The binder covers an edge of its target where an exposed strand lies beside a greasy helix end, with several arginines around the rim. The target is 5-formyltetrahydrofolate cyclo-ligase from Alphaproteobacteria, an enzyme of folate metabolism. The binder is a minibinder of 88 residues.

Target sequence: MIPRADVRRAMRARCAAYVRALTAGERAEQAQALADLVAPALPRRGVFASYAPMGDEIDTAPLEALALERGMTLAFPKVRGTAPLSFHRCRRDQLIPGFKRIPEPPADAHPVRPDVALVPLIAADRFGNRLGQGAGHWDRTLAWLRAQSGPGVLAIGIGWDMQRVSHVAAEQWDQPLDALATPTRFQFCLR

Starting binder sequence: MEEKRKELKKLLEEFIENAEKYGKDKSLAELFDKFIRKIREKFPDLKGPSLVLDRNKNTISLSFPDGGFKIEITEFEEWLKKLMEKEE

The two are predicted to dock like this:
């Protein structure tokens, strides 16, 4: 079994090479193509939690625009040490530097519960198993959100087409995605 | 197997029509949830499926855990345009 850290490093390198070969126009076209695939799955009200893409991650701004057009409220996550991520209503342009330079909502942004959450990934499979950055934020967050009473969260993994893999080894506390979206394919994950 | 495949394809066609008809009120996620419940009532031993929208193949399809059984409809691009036009 290959250590997860080695898999992450290999996938990051492959993603960096893939993105470097794209023009800015091609990156924008693919981000829009992904957004168009996801938009019909979004409800017409409720909280849409995006995130600020880092490094070579695909842009989420086109999808945020479609979510707002459908009538959803935009929110962003905030890192809270080892606690589940909190989500706060704000615009993308209100984000400030936070933990490890991850953009986060301002301190007075109103806390909200997401109905839809975009989940970044390094790789994911058709069962919704995903390889994340390794800090466990999203696994703890999805576990917490899914344990709450009321309507559940729709967790949508977002990535480039090459980040789809045949198999991601699941661990006991890993939380699967509900859907996986890349520029050429959207799926509700196998259960 | 052939009868099961024909019925699943009919159900997928109904799902596609429902998305066009109810898309202003219901998300695909809500419609898919109802669709899966109907499949499990009719085929209680059938695991899955996954709904897959594939731009390159121009397909809307049902995929299953074993990977060997698949139902496809080749009208994804036209269908997506209809759904997106209702977004206004």
């Amino acid at each position: 079994m290959i250590p997860r850290a080695d898999v992450r490093r290999a996938m990051r390198a492959r993603c960096a090479a893939y993105v470097r070969a794209l023009t800015a126009g091609e990156r924008a076209e693919q981000a829009q193509a992904l957004a168009d695939l996801v938009a019909p799955a979004l409800p017409r009200r409720g909280v849409f939690a995006s995130y600020a893409p880092m490094g070579d991650e695909i842009d989420t701004a086109p999808l945020e625009a479609l979510a707002l057009e459908r009538g959803m409220t935009l929110a962003f996550p905030k890192v809270r040490g080892t606690a589940p991520l909190s989500f706060h209503r704000c615009r993308r342009d209100q984000l400030i530097p936070g933990f490890k330079r991850i953009p986060e909502p301002p301190a007075d942004a109103h806390p909200v519960r997401p109905d839809v959450a975009l989940v970044p990934l390094i790789a994911a499979d058709r069962f919704g198993n995903r390889l994340g950055q390794g800090a466990g934020h999203w696994d703890r967050t999805l576990a917490w959100l899914r344990a709450q009473s009321g309507p559940g969260v729709l967790a949508i993994g977002i990535g480039w087409d090459m980040q789809r893999v045949s198999h991601v080894a699941a661990e006991q506390w890993d939380q699967p995605l509900d859907a996986l979206a890349t520029p050429t394919r959207f799926q509700f994950c196998l259960r | 197997m052939e009868e099961k495949r024909k019925e699943l394809k009919k159900l997928l066609e109904e799902f596609i029509e429902n998305a066009e008809k109810y898309g202003k009120d219901k998300s695909l996620a809500e419609l898919f949830d109802k669709f899966i419940r109907k499949i499990r009532e009719k085929f209680p031993d059938l695991k899955g499926p996954s709904l897959v929208l594939d731009r390159n193949k121009n397909t809307i399809s049902l995929s299953f855990p074993d990977g060997g059984f698949k139902i496809e409809i080749t009208e994804f691009e036209e269908w997506l345009k209809k759904l997106m036009e209702k977004e206004e």

Every structure and every binding outcome described here was computed from predicted models; nothing was measured.

In the starting model, three parts of the binder met the target. Binder strand residues L51 and L53 paired through their backbones with target F188 and F186, while D54 formed a salt bridge with target R185. Beside the strand, R55 reached the target's A33 and P183. Binder helix residues L28, A29 and F32 covered target P40, A41 and F188, and the last binder helix laid F76, L83 and M84 over L37, A39 and P40. Each variant below was compared with the working design, meaning the best design so far.

The first variant combined P to N at position 49, F to P at position 64 and L to E at position 83. It ranked far lower, and the working design stayed as it was. Before the change, P49 lightly touched target L190, the backbone of F64 hydrogen-bonded to R126, and L83 sat against P40. The model of the variant did not settle into a dependable arrangement, so no new contacts can be read from it. A proline within a strand and a charge facing a greasy patch are both plausible causes, but the trial does not separate them.

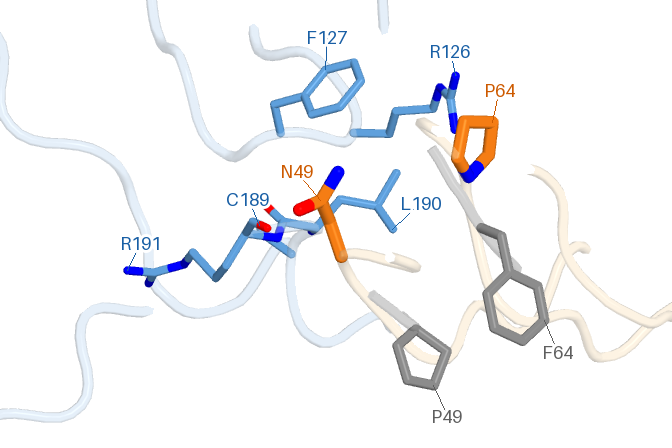
P49N and F64P, with the variant laid onto the earlier pose, near target R126, F127 and L190; the old side chains are gray, the new ones orange and the target's residues blue. Dashes in these pictures mark polar contacts in a single prediction; the text goes by what most predictions agree on, which may be fewer bonds.

The next variant carried L to E at position 80, K to R at position 86 and E to L at position 88. Its predicted affinity was much lower, so it was not carried forward. On the last helix, L80 had made slight contact with target D36, L37 and P40; E80 kept only the first two. R86 came near target R44 and R70, and M84 lost its contacts with A39 and P40. Like charges probably hurt at both places, acid near D36 and base near the arginines, though the three replacements cannot be told apart.

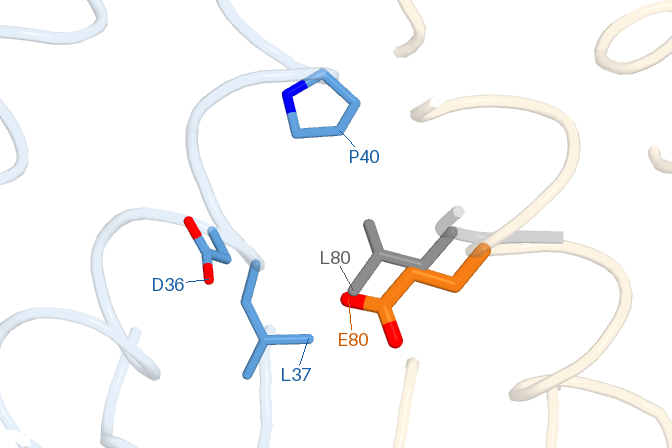
L80E beside target D36, L37 and P40.

E to P at position 87, near the end of the last helix, left computed binding about where it was, and the working design was kept. E87 had formed salt bridges with target R44 and R70, whereas P87 touched nothing steadily. Losing two salt bridges at so little predicted cost suggests that they contributed little, perhaps because they lay at the exposed rim.

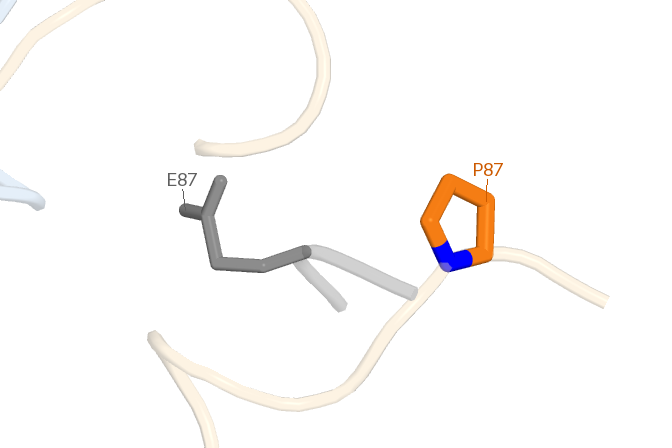
E87P, with the old binder laid onto the new pose; no target residue lies close enough to be drawn.

L to K at position 28, at the start of the second helix, was expected to reduce affinity greatly, and the variant was dropped. L28 had covered target P40 and A41 and paired with P40 through its backbone. K28 still lay against both residues but lost the backbone pairing and placed its positive charge near target R70. Contacts from G23 to R44 and from A29 to F188 disappeared too. The likely reason is that a charged side chain suits neither the greasy surface nor the nearby arginine.

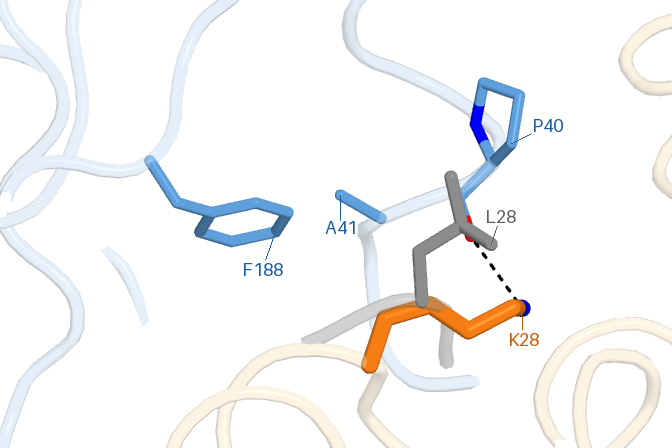
L28K beside target P40, A41 and F188.

Another variant joined L to K at position 28 with A to L at position 29 and F to N at position 64. It was expected to be a far weaker binder, and the working design did not change. K28 again touched P40 and A41 without the backbone pairing. L29 left target F188 for P43 and L154, and N64 lost the backbone hydrogen bond to R126. S50 also lost its contacts with F188 and L190. The result agrees with the single change at position 28, but the shares of the other two remain unknown.

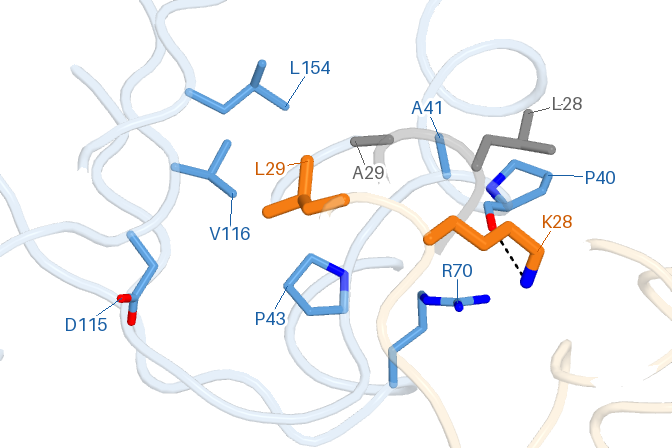
L28K and A29L near target P40, A41, P43 and L154.

With L to Q at position 80, the predicted ranking was essentially unchanged, so the working design stayed. The slight contacts of L80 gave way to a hydrogen bond from the Q80 side chain to the backbone of target D36. Elsewhere, P65 lost its contact with L190. The polar side chain found a partner here, and that gain may have been offset by the loss.

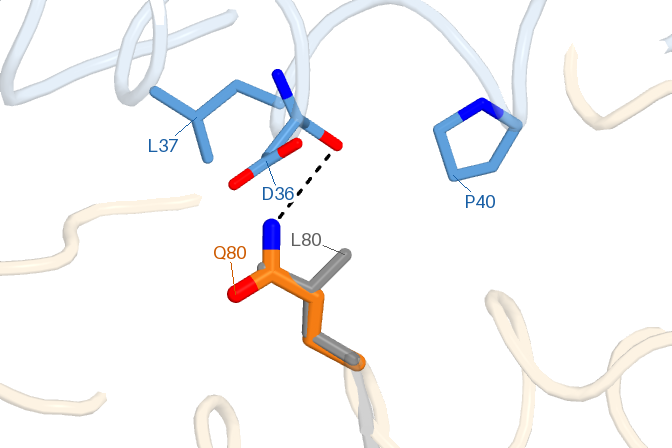
L80Q beside target D36, L37 and P40.

One variant held L to T at position 51, P to D at position 65 and M to R at position 84. Computed binding went down sharply, and it was set aside. T51 kept the backbone pairing with target F188 but no longer covered its ring. D65 lost the backbone hydrogen bond to R126 and only grazed that area. R84 gained a salt bridge with D36 in exchange for M84's contacts with A39 and P40. The new salt bridge evidently did not make up for the combined losses, which probably include greasy contact.

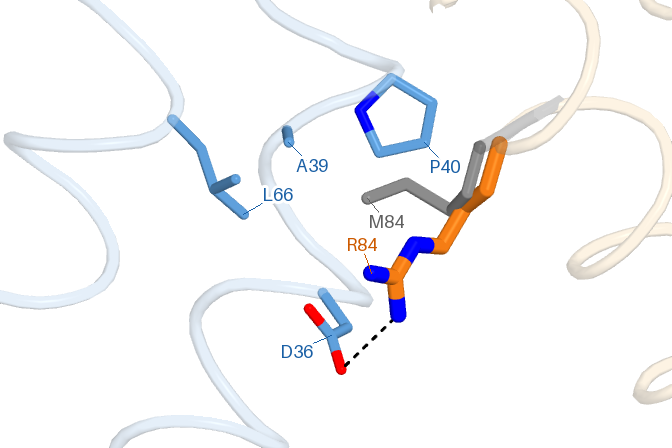
M84R beside target D36, A39 and P40.

K to R at position 24, L to R at position 28 and L to V at position 80 were then tried together. This variant ranked far lower and was not kept. R24 moved against target R44, a residue of like charge, in place of the backbone hydrogen bond made by K24. The R28 side chain hydrogen-bonded to the backbone of P40 but lay near R70. V80 rested on P40. Extra positive charge beside the target's arginines is a likely cause, though V80 was not tested apart from it.

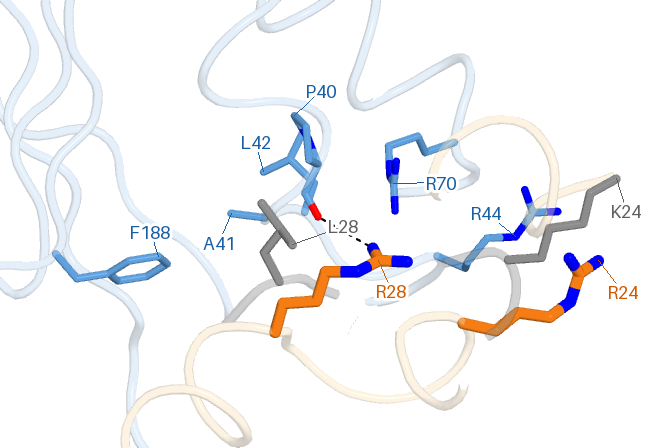
K24R and L28R near target P40, R44 and R70.

R to I at position 55, in the loop after the first strand, was expected to be a much weaker binder, and the working design was retained. The R55 side chain had hydrogen-bonded to the backbones of target A33 and P183 while lying along A33, L37 and T184. I55 kept its backbone pairing with T184 and some contact there, but nothing else. Isoleucine cannot form those side-chain hydrogen bonds, which probably explains much of the predicted drop.

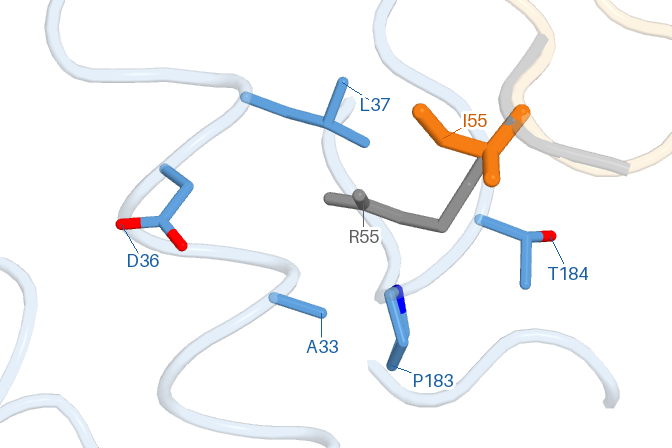
R55I beside target A33, L37, P183 and T184.

L to S at position 53, N to W at position 56 and L to V at position 80 formed another combination. Predicted affinity was much lower, and the design went no further. S53 kept the backbone pairing with target F186 but lost the greasy contact with it. W56 still touched T184, as N56 had, and V80 lay on P40. The backbone bonds from G23 to R44 and from L28 to P40 were lost as well. Serine is small and polar beside a phenylalanine, a plausible weakness, but the trial does not isolate it.

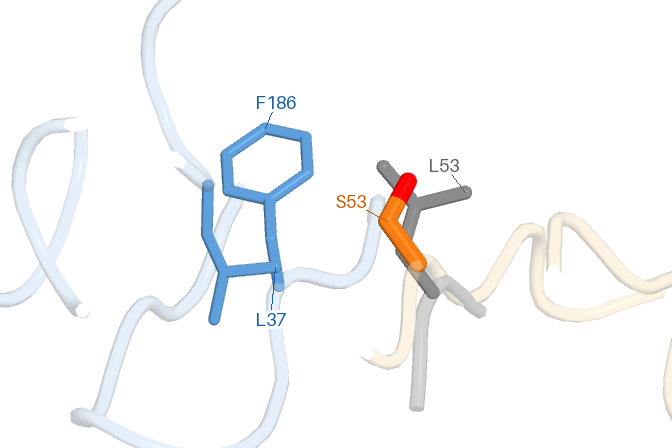
L53S beside target L37 and F186.

L to I at position 53 came with S to K at position 63 and F to M at position 64. The variant ranked far below the working design, which was unchanged. I53 kept both the backbone pairing and the contact with target F186. The losses lay elsewhere: K63 and M64 touched nothing steadily, the backbone bond to R126 was gone, and S50 lost F188 and L190. A positive K63 near R126 may have been unfavorable, but the contacts cannot assign the blame.

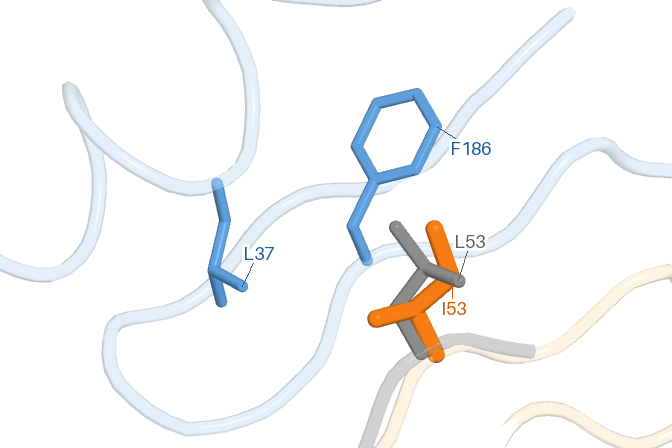
L53I beside target L37 and F186.

L to K at position 80 lowered the predicted ranking plainly, though not drastically, and was not adopted. K80 had only slight contact with target D36, and R55 lost its contact with L37. Opposite charges might have been expected to pair, but no salt bridge formed. The contacts explain the result only in part.

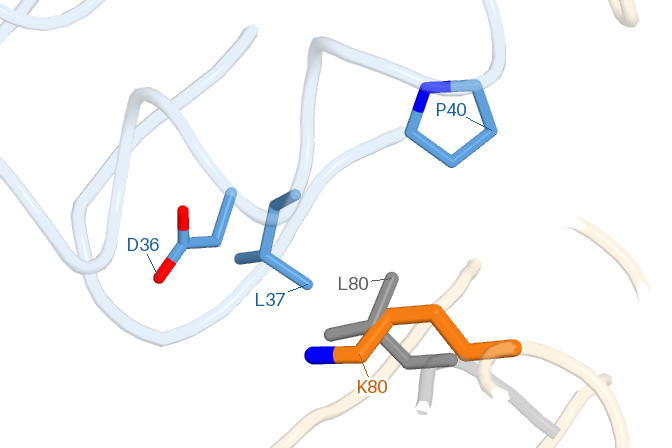
L80K beside target D36, L37 and P40.

F to L at position 32, L to Y at position 51 and R to Y at position 55 were changed together. Computed binding fell steeply, and the working design stood. F32 and L51 had both covered target F188, and R55 had held A33 and P183. The predicted complex was too uncertain to show what the new side chains did. Replacing three contact residues at once may have been too disruptive, but which one mattered most is unknown.

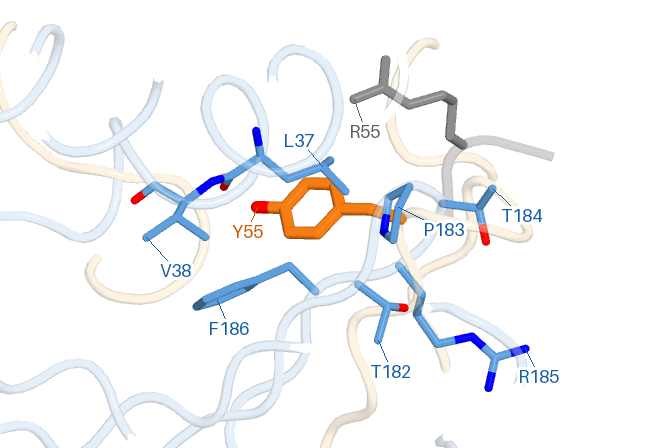
R55Y, with the variant laid onto the earlier pose, near target L37, P183 and T184.

L to H at position 80 ranked higher and became the working design. The H80 side chain formed a hydrogen bond to the backbone of target D36 and also lay against that residue, where L80 had made only slight contact. Histidine probably suits this spot because it is polar enough to bond yet broad enough to cover D36.

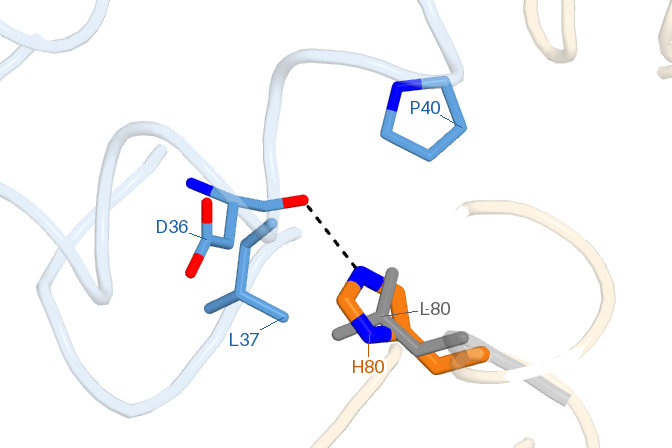
L80H beside target D36, L37 and P40.

To that design were added G to I at position 23, S to I at position 50 and E to L at position 87. Together they were expected to enhance affinity, and the result became the new working design. S50 had hydrogen-bonded to target Q187 and to the backbone of F188; I50 gave up those bonds and covered R126, F127, Q187 and L190. L87 reached P40 and R70, where E87 had no steady contact in this model. I23 made only light contact and lost G23's backbone bond to R44. Elsewhere, D33 gained a salt bridge with R191. Added greasy contact is the likeliest reason, but the three replacements were not separated.

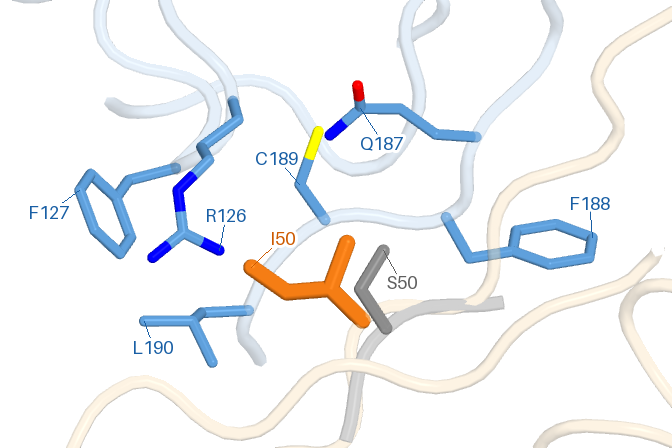
S50I beside target R126, F127, Q187 and L190.

P to M at position 65, in the loop after the second strand, gave nearly the same predicted binding, so the working design was kept. M65 covered target F127 and L190 just as P65 had. One uncharged, greasy side chain had replaced another, which fits the lack of change.

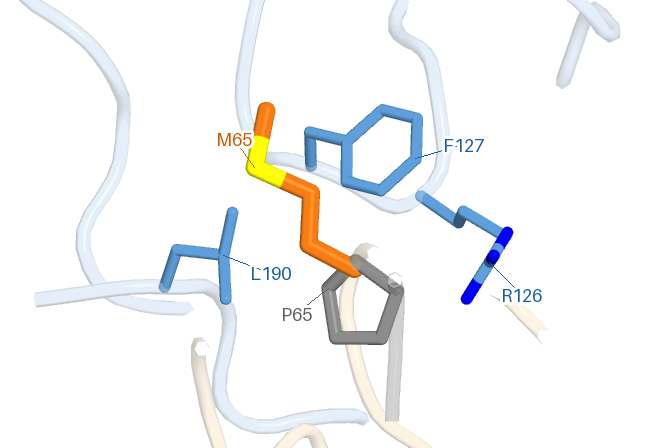
P65M beside target R126, F127 and L190.

L to F at position 53 also came out level with the working design, which was retained. F53 kept the backbone pairing with target F186 and its greasy contact, and reached F188 as well. The extra aromatic contact brought no clear predicted gain, perhaps because leucine already filled the space well enough.

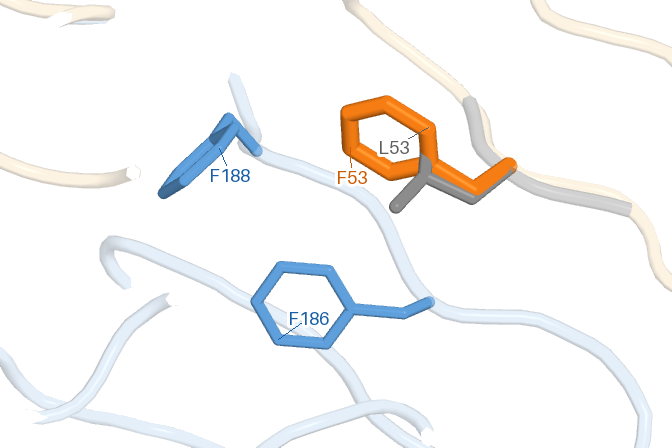
L53F beside target F186 and F188.

The best design overall was the one carrying G23I, S50I, L80H and E87L, and it was predicted to bind better than the starting design. Whether it binds in reality is unknown.

Final binder sequence: MEEKRKELKKLLEEFIENAEKYIKDKSLAELFDKFIRKIREKFPDLKGPILVLDRNKNTISLSFPDGGFKIEITEFEEWHKKLMEKLE

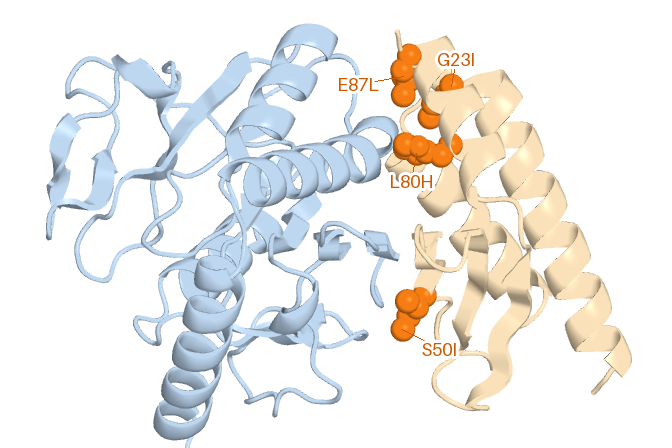
The whole final complex, with the target pale blue, the binder pale orange and the side chains that differ from the start shown as orange spheres.

For this target, the predictions favor a greasy binder face with a few well-placed polar groups. Position 28 wants an uncharged, greasy side chain over target P40: lysine alone was strongly unfavorable, and both combinations with a charge there also fared badly. Positions 51 and 53 carry the strand pairing with F188 and F186. Leucine serves at both, and phenylalanine is tolerated at 53; serine at 53 and threonine at 51 appeared only in poor combinations, so their own cost is uncertain.

Arginine at position 55 is the clearest polar requirement, since its side chain reaches the backbones of A33 and P183 and isoleucine could not replace it. At position 80, histidine was favored, glutamine was neutral and lysine was worse, so a hydrogen bond to D36 seems useful but not sufficient by itself. Position 65 accepts proline or methionine near F127 and L190. Isoleucine at 50 and leucine at 87 belong to a favorable set, though neither was tested alone.

What to avoid is added positive charge near R44 and R70, and charge in place of greasy contact around P40. A new salt bridge or hydrogen bond should not be assumed to repay the loss of that contact.